The target is a YkgJ family cysteine cluster protein from Bacillota: MVFHPYPDAHYCSKVCGSLCCKVSDVFVLKGEDVSYEYWSSNHPAVGRTSCGCLDEEGLCRIHEDSRPLVCRLYPYFRYQNAIMASLGCPYVREVVLPRLGSHHARDAFFKKVMDYISWEGSDSEFRQIEDRLRECKGIFLFIRGNAD

The starting design is a 93-residue minibinder: MIIRVKDLEFFIVGADDDEVKDAIKDVLEELRDDFDDDDDDFEEFKEAVESVIDSMDDDGSYSDDNYSYSDEELRKAIKSIILLIKSLYLNSN

Here is the predicted structure of the unmutated complex.
């Protein structure tokens, strides 16, 4: 079965309610340029209840422009040679996970998502994310590629 | 804490063993209604879940400055894992 590994904006706004923007301190990588609105709403002095870039309809104002790398990768991150998928994302729980029952489905998913991750970032950025993820609370699924 | 379902590994960070076990119990009680009056099928399902849970490993990591999920989000994630166990262990297709 073919499915898109990432939710679209309709799913995020109408079904999920943009939960990742509301319940987590997203993080900005060292040297990454982000908008003042994003930075100021995610600075420790502002608080941790929601992102300032989230509009009243539950859509990210900068979704198409220049989201931080973490926001572009979420709910999937590279961790060493595996994909680390957050079960905090309703799309992962309700759409993706039920479709990963067979080895073939997992292999196809791994290749597609790893290609996307590799397109979006660099090894240096992924290592920064790995260091940060070791301190994150949550439930994560690890998906590994085939050994060959 | 690591839950292994066949070759899938789920890492649970920021909840202790008792919180996870309580969430599992709550989900199993919620799903019992799906089995109607078929206690034998439910007990088989419950045993499959308990077998997976007995293989849990404690990874020991916790930090108060990390992101955290509410009890409801923990329960939703645990439910998804339990339903995957059902699909993989009790699939008759």
């Amino acid at each position: 079965m073919v499915f898109h590994p990432y939710p679209d904006a309709h799913y995020c706004s109408k079904v999920c309610g943009s939960l990742c923007c509301k319940v987590s301190d997203v993080f900005v990588l060292k040297g990454e340029d982000v908008s003042y609105e994003y930075w100021s709403s995610n600075h420790p002095a502002v608080g941790r209840t929601s992102c300032g870039c989230l509009d009243e309809e539950g859509l990210c104002r900068i979704h198409e422009d220049s989201r931080p790398l973490v926001c572009r990768l979420y709910p999937y991150f590279r961790y060493q040679n595996a994909i680390m998928a957050s079960l905090g994302c309703p799309y992962v729980r309700e759409v993706v996970l039920p479709r990963l029952g067979s080895h073939h489905a997992r292999d196809a998913f791994f290749k597609k998502v790893m290609d996307y991750i590799s397109w979006e970032g660099s090894d240096s950025e992924f290592r920064q994310i790995e260091d940060r993820l070791r301190e994150c609370k949550g439930i994560f699924l690890f998906i590994r590629g085939n050994a060959d | 804490m690591i839950i292994r379902v066949k070759d899938l590994e789920f890492f649970i960070v920021g909840a202790d063993d008792d919180e996870v076990k309580d969430a599992i119990k709550d989900v199993l009680e919620e799903l019992r209604d799906d089995f109607d009056d078929d206690d034998d099928d439910f007990e088989e399902f419950k045993e499959a879940v308990e077998s997976v849970i007995d293989s849990m490993d404690d990874d020991g990591s916790y930090s108060d400055d990390n992101y955290s999920y509410s009890d409801e989000e923990l329960r939703k994630a645990i439910k998804s894992i339990i339903l995957l166990i059902k699909s993989l262990y009790l699939n008759s297709n």

The site centers on a target strand running from Gly138 to Phe142, which pairs with the binder's strand 2 through backbone hydrogen bonds. Beside it, target Leu87, Leu97, Ile139 and Leu141 form a nonpolar surface covered by strand 2 and helix 3 of the binder. Target Arg93, Arg106 and Arg144 add positive charge nearby.

All structures here are computed, and binding changes reflect how a model rates each interface, not any measurement. Every substitution is made in the binder, on the best sequence so far, called the working design.

## Design 1: Positions 67 and 77

Tyr67→Thr shortens a loop residue that touches target Ser24, and Ala77→Ser adds a hydroxyl where helix 3 meets target Leu87 and Ile139. Computed binding holds about level, and neither is kept. Thr67 touches target Lys137 instead, while Ser77 retains alanine's partners, probably because it is nearly as small.

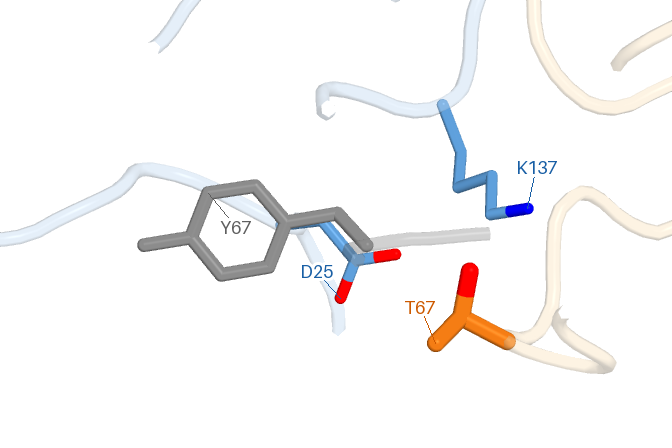
Tyr67→Thr near target Asp25 and Lys137, with the old side chain in gray overlaid on the new pose, the new one in orange and target residues in blue. The close-ups each come from a single predicted structure, whose polar contacts are dashed; only those that persist from model to model count as bonds in the text.

## Design 2: Positions 7, 9, 10 and 65

The substitutions are Asp7→Gln, Glu9→Trp, Phe10→Gln and Asp65→Gln. Asp7 hydrogen-bonds to target His103 and forms a salt bridge with Arg106, while Glu9 pairs with target Phe142 and Arg144. Phe10 lies against target Leu87, Leu97 and Leu141, and Asp65 has no regular partner.

The predicted effect is strongly negative, and the model cannot place the binder reliably. Losing charge pairs and nonpolar contact together is a plausible cause.

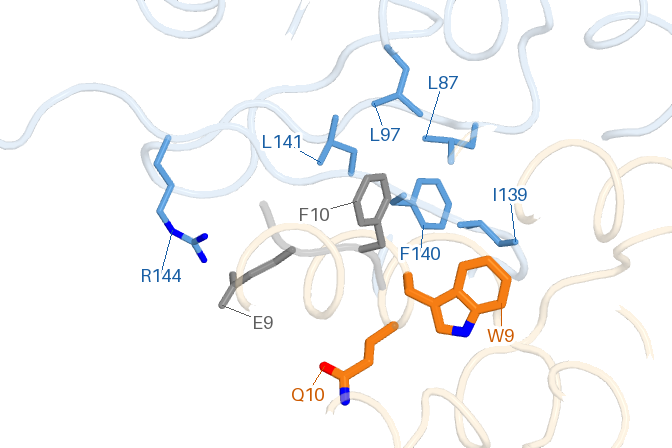
Glu9→Trp and Phe10→Gln overlaid on the earlier pose, near target Leu87, Leu97, Leu141 and Arg144.

## Design 3: Positions 8, 13, 14 and 77

Leu8→Asp changes a residue touching target Arg106 and Leu141. Val13→Met and Gly14→Trp enlarge residues beside target Lys137, and Ala77→Trp does so against target Leu87 and Ile139. By the model, this variant is far less likely to bind, and its position is uncertain. The new charge may suit its nonpolar neighbor poorly, and the tryptophans may lack room.

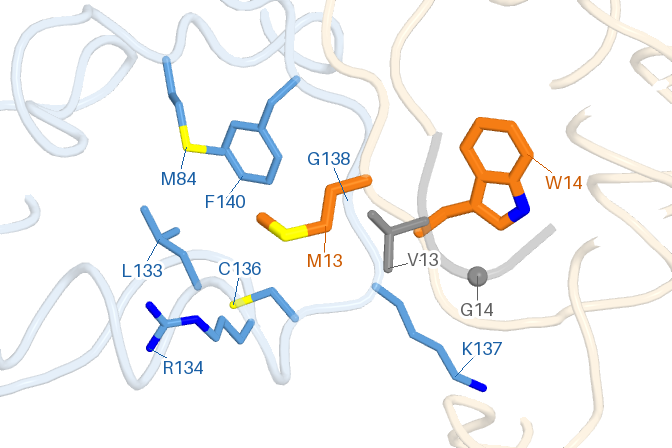
Val13→Met and Gly14→Trp near target Met84, Leu133, Lys137 and Phe140.

## Design 4: Positions 10 and 65

Phe10→Leu replaces the ring lying on target Leu87, Leu97 and Leu141, while Asp65→Ala alters a loop residue outside the interface. Computed binding goes down. Of those target leucines, Leu10 reaches only Leu141, and binder Leu8 and Leu84 also lose their contacts with that group. Leucine seems too small to span the patch, although a contribution from Ala65 cannot be excluded.

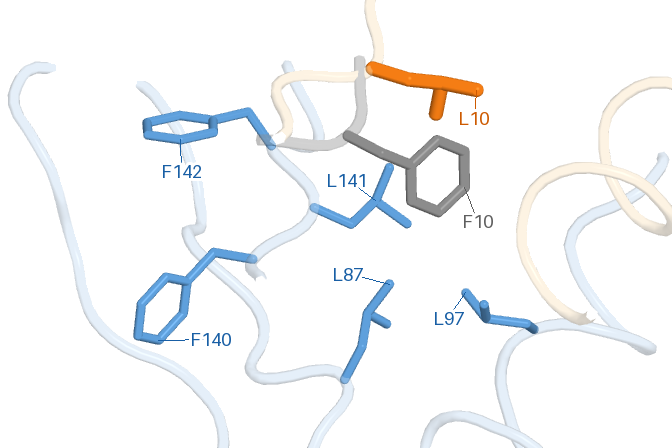
Phe10→Leu among target Leu87, Leu97 and Leu141.

## Design 5: Positions 7, 10, 13 and 80

Asp7→Leu removes the acid paired with target Arg106, and Phe10→Met puts a flexible chain over the target's leucine patch. Val13→Thr and Ser80→Thr change residues touching target Lys137 and Arg93, respectively. Computed binding falls steeply, leaving no dependable arrangement to inspect. The missing salt bridge and ring are reasonable suspects, and the starting sequence remains the working design.

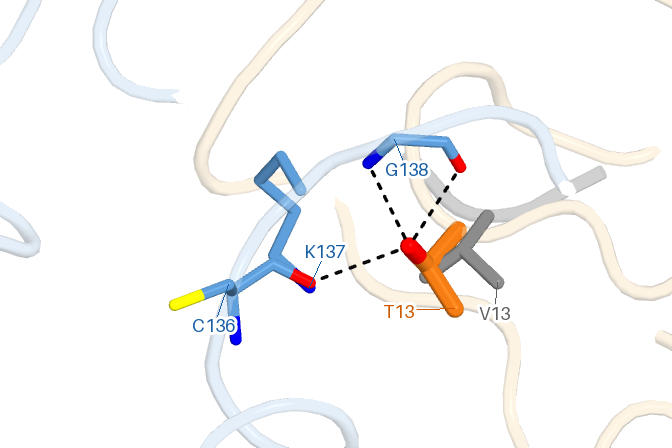
Val13→Thr beside target Cys136, Lys137 and Gly138.

## Design 6: Positions 11, 12, 73 and 84

On strand 2, Phe11→Gln and Ile12→Val change residues touching target Phe142 and Ile139, respectively. On helix 3, Glu73→Ile removes a salt bridge to target Arg93, and Leu84→Arg replaces a neighbor of target Leu97.

The predicted effect is positive, and all four enter the working design. Gln11 and Val12 preserve the strand's contacts, Ile73 meets target Leu19, and Arg84 lies along target Leu97 and Pro98. The new helix contacts may outweigh the lost salt bridge, but no single substitution can take the credit.

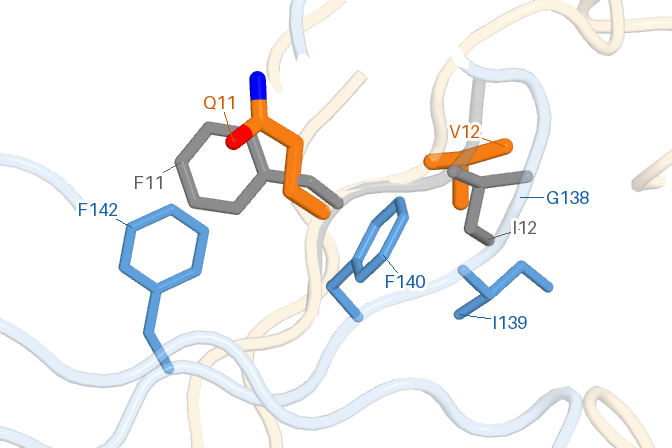
Phe11→Gln and Ile12→Val along target Gly138, Ile139, Phe140 and Phe142.

## Design 7: Position 76

Lys76→Asp reverses a positive charge on helix 3 that sits against the equally positive target Arg93. Computed binding is essentially unchanged, so Lys76 stays. Asp76 does form a salt bridge with that arginine, and binder Glu19 gains one with target Lys137. Such pairs may yield little because charged groups give up favorable contact with water to form them.

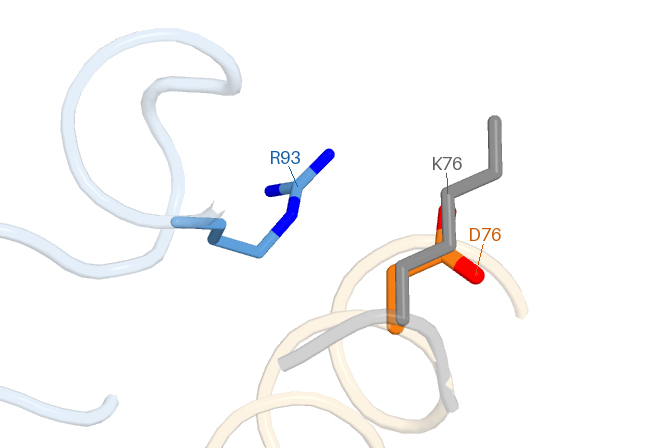
Lys76→Asp beside target Arg93.

## Design 8: Positions 10 and 73

Phe10→Ser takes the ring off the target's leucine patch, and Ile73→Thr makes the neighbor of target Leu19 more polar. The model finds this variant much less likely to bind and settles on no clear placement. Serine probably leaves the patch uncovered, though Thr73 may add to the loss.

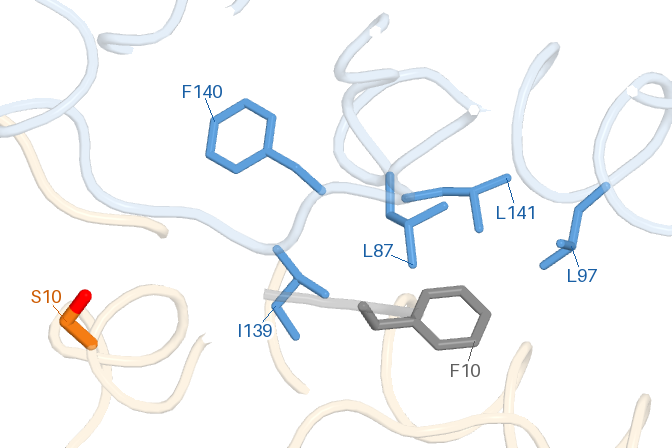
Phe10→Ser overlaid on the earlier pose, near target Leu87, Leu97 and Leu141.

## Design 9: Positions 7 and 9

Asp7→Glu lengthens the acid paired with target Arg106, while Glu9→Asn shortens and neutralizes the one paired with target Arg144. The predicted effect is large and negative, with no trustworthy structure for the complex. Since Phe10 is intact, the result suggests that reach or charge matters at one or both of these positions.

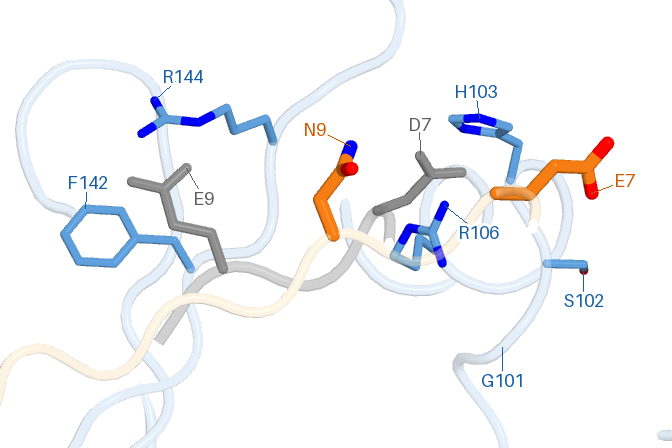
Asp7→Glu and Glu9→Asn overlaid on the earlier pose, near target His103, Arg106, Phe142 and Arg144.

## Design 10: Positions 68 and 76

Ser68→Gly trims a loop residue that grazes target Lys137, and Lys76→Asp again reverses the charge facing target Arg93. Computed binding goes up, and both are carried forward.

The salt bridges of design 7 return. Gly68 makes only light contact, but binder Tyr67 gains a backbone hydrogen bond to target Lys137, and binder Tyr69 bonds to target Ser86. Because Asp76 alone changes little, glycine appears to make the difference, perhaps jointly with it. Its flexibility may let the loop settle against the target.

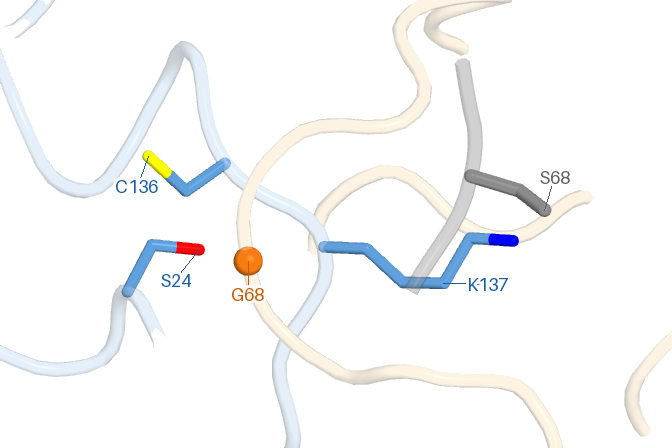
Ser68→Gly near target Ser24, Cys136 and Lys137, with the old binder overlaid on the new pose.

## Design 11: Positions 13 and 69

Val13→Leu extends a residue now touching target Arg134 and Phe140. Tyr69→Trp replaces one that hydrogen-bonds to target Ser86 and the nearby backbone. The predicted effect is neutral, and neither is adopted. Leu13 touches target Leu133 and Phe140, while Trp69 covers the same surface as tyrosine without its hydrogen bonds. Aromatic coverage may matter more here than those bonds.

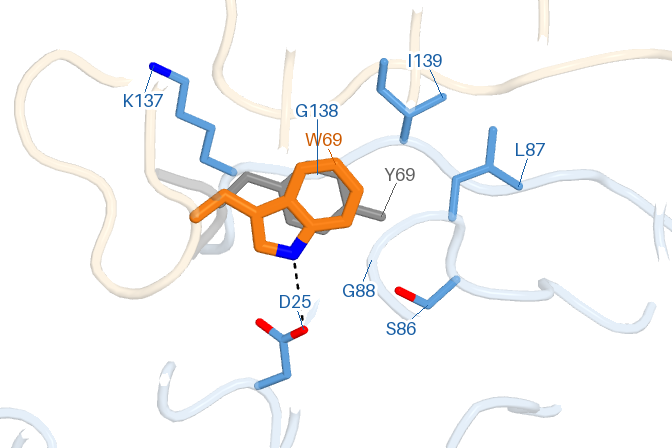
Tyr69→Trp among target Ser86, Leu87, Gly88, Lys137 and Ile139.

## Design 12: Positions 13 and 29

Val13→Ile adds a carbon beside target Arg134 and Phe140, and Glu29→Leu changes a helix 1 residue with no lasting target contact. By the model, binding is about as likely as before, so the working design stands. Ile13 keeps valine's partners and Leu29 finds none, suggesting that position 13 accepts similar nonpolar side chains.

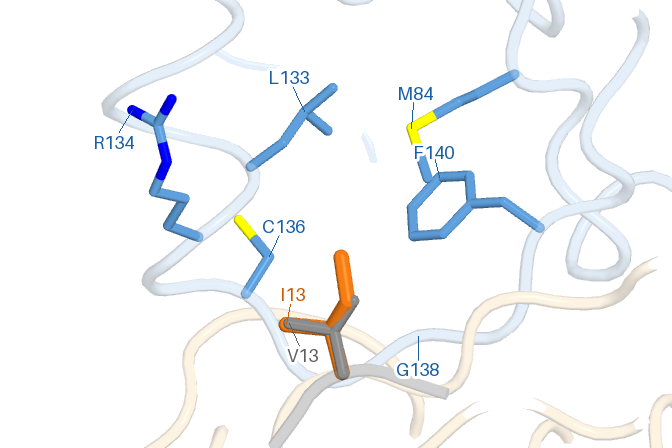
Val13→Ile near target Arg134, Gly138 and Phe140.

## Design 13: Position 62

Tyr62→Phe removes the hydroxyl from a loop residue that has no stable hold on the target. The model rates this variant more likely to bind, and it becomes the working design.

Phe62 nestles against target Tyr79, Met84, Leu133 and Arg134, and binder Ser63 gains a backbone hydrogen bond to that arginine. Burying a hydroxyl without a partner is costly, so its removal probably lets the ring enter this largely nonpolar patch.

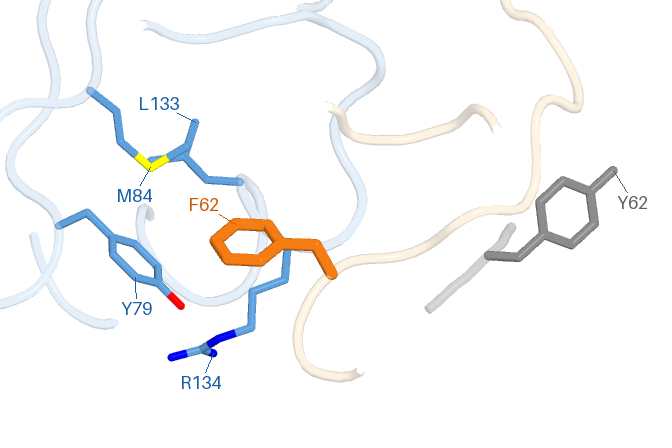
Tyr62→Phe near target Tyr79, Met84, Leu133 and Arg134, with the old binder overlaid on the new pose.

## Design 14: Positions 7, 10, 74 and 77

Asp7→Ser and Phe10→Gln replace the partners of target Arg106 and the leucine patch. Leu74→Ala and Ala77→Gly shrink helix residues touching target Ile139. Computed binding drops sharply, and the binder's location becomes unclear. Strand and helix probably both lose their grip, and glycine may also loosen the helix.

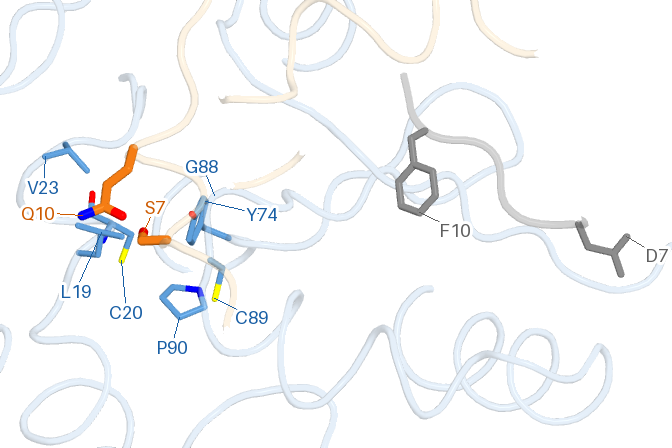
Phe10→Gln and Asp7→Ser overlaid on the earlier pose, with target Leu19, Val23, Tyr74 and Pro90 drawn.

## Design 15: Positions 71 and 80

Asp71→Lys reverses a helix 3 charge with no consistent target partner, and Ser80→Ala removes a hydroxyl beside target Arg93. The predicted effect is negative. Lys71 remains unpaired and Ala80 still touches the arginine, so local contacts do not explain the result. Farther away, binder Ser63 loses its backbone bond to target Arg134, which may contribute.

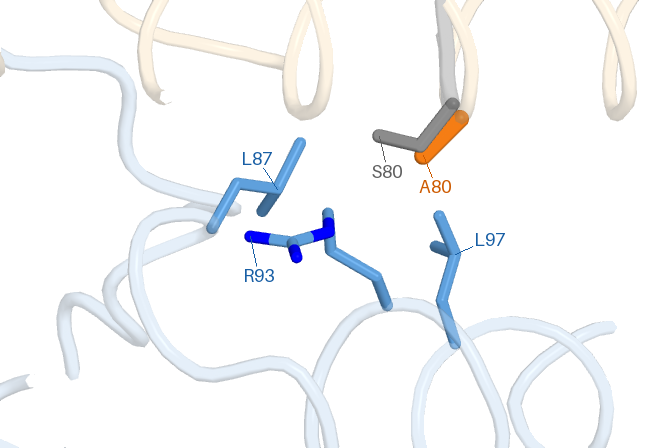
Ser80→Ala near target Leu87, Arg93 and Leu97.

## Design 16: Positions 8, 13, 67 and 84

Leu8→Trp enlarges the residue against target Arg106 and Leu141, and Val13→Thr adds polarity beside target Glu135, Cys136 and Phe140. Tyr67→Asn changes a residue bonded to target Lys137, and Arg84→Val shortens one touching target Leu97.

Computed binding goes down a long way. Trp8 additionally reaches target Leu97 and Leu100, while binder Phe10 loses touch with target Leu97. Thr13 trades nonpolar contacts for hydrogen bonds to the target backbone, Asn67 bonds to target Ser24, and Val84 keeps its neighbor. Tryptophan may displace Phe10, and threonine may be too polar, but their effects cannot be separated from the rest.

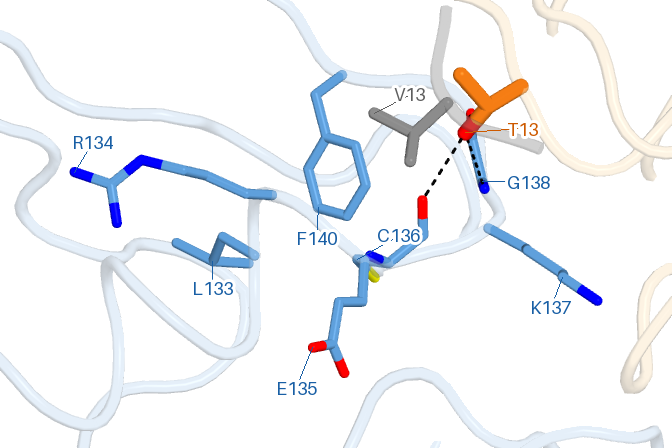
Val13→Thr beside target Glu135, Cys136, Gly138 and Phe140.

## The binder and its target

The best design overall is design 13, predicted to be far more likely to bind than the start. It carries Phe11→Gln, Ile12→Val, Tyr62→Phe, Ser68→Gly, Glu73→Ile, Lys76→Asp and Leu84→Arg, and its interface is modelled with confidence.

Its sequence is: MIIRVKDLEFQVVGADDDEVKDAIKDVLEELRDDFDDDDDDFEEFKEAVESVIDSMDDDGSFSDDNYGYSDEILRDAIKSIILRIKSLYLNSN

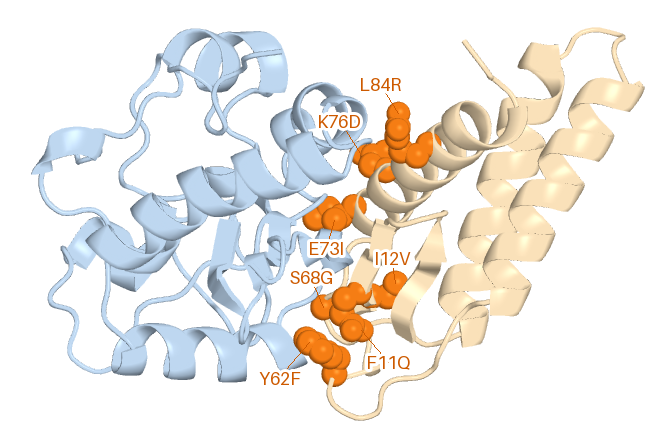
The final complex, with the target in pale blue, the binder in pale orange and side chains that differ from the start as orange spheres.

The predictions favor a binder whose residues 9, 11 and 13 pair through their backbones with target Phe142, Phe140 and Gly138. That strand does best with phenylalanine at 10 across the target's leucine patch, leucine at 8, and valine or a similar nonpolar residue at 13. Binder Asp7 and Glu9 supply acids for target Arg106 and Arg144.

On helix 3, the favored binder sets nonpolar Leu74, Ile78 and Ile81 and a small residue at 77 over target Leu87 and Ile139, flanked by Ile73 and Arg84. In the loop, it has phenylalanine at 62 for the patch around target Met84, an aromatic ring at 69, and glycine at 68, tested only alongside Asp76.

The predictions argue against replacing binder Phe10, altering Asp7 and Glu9, or putting charge or great bulk at position 8. Every design with such a change loses computed binding, though each carries several substitutions, so the share of any one remains an inference.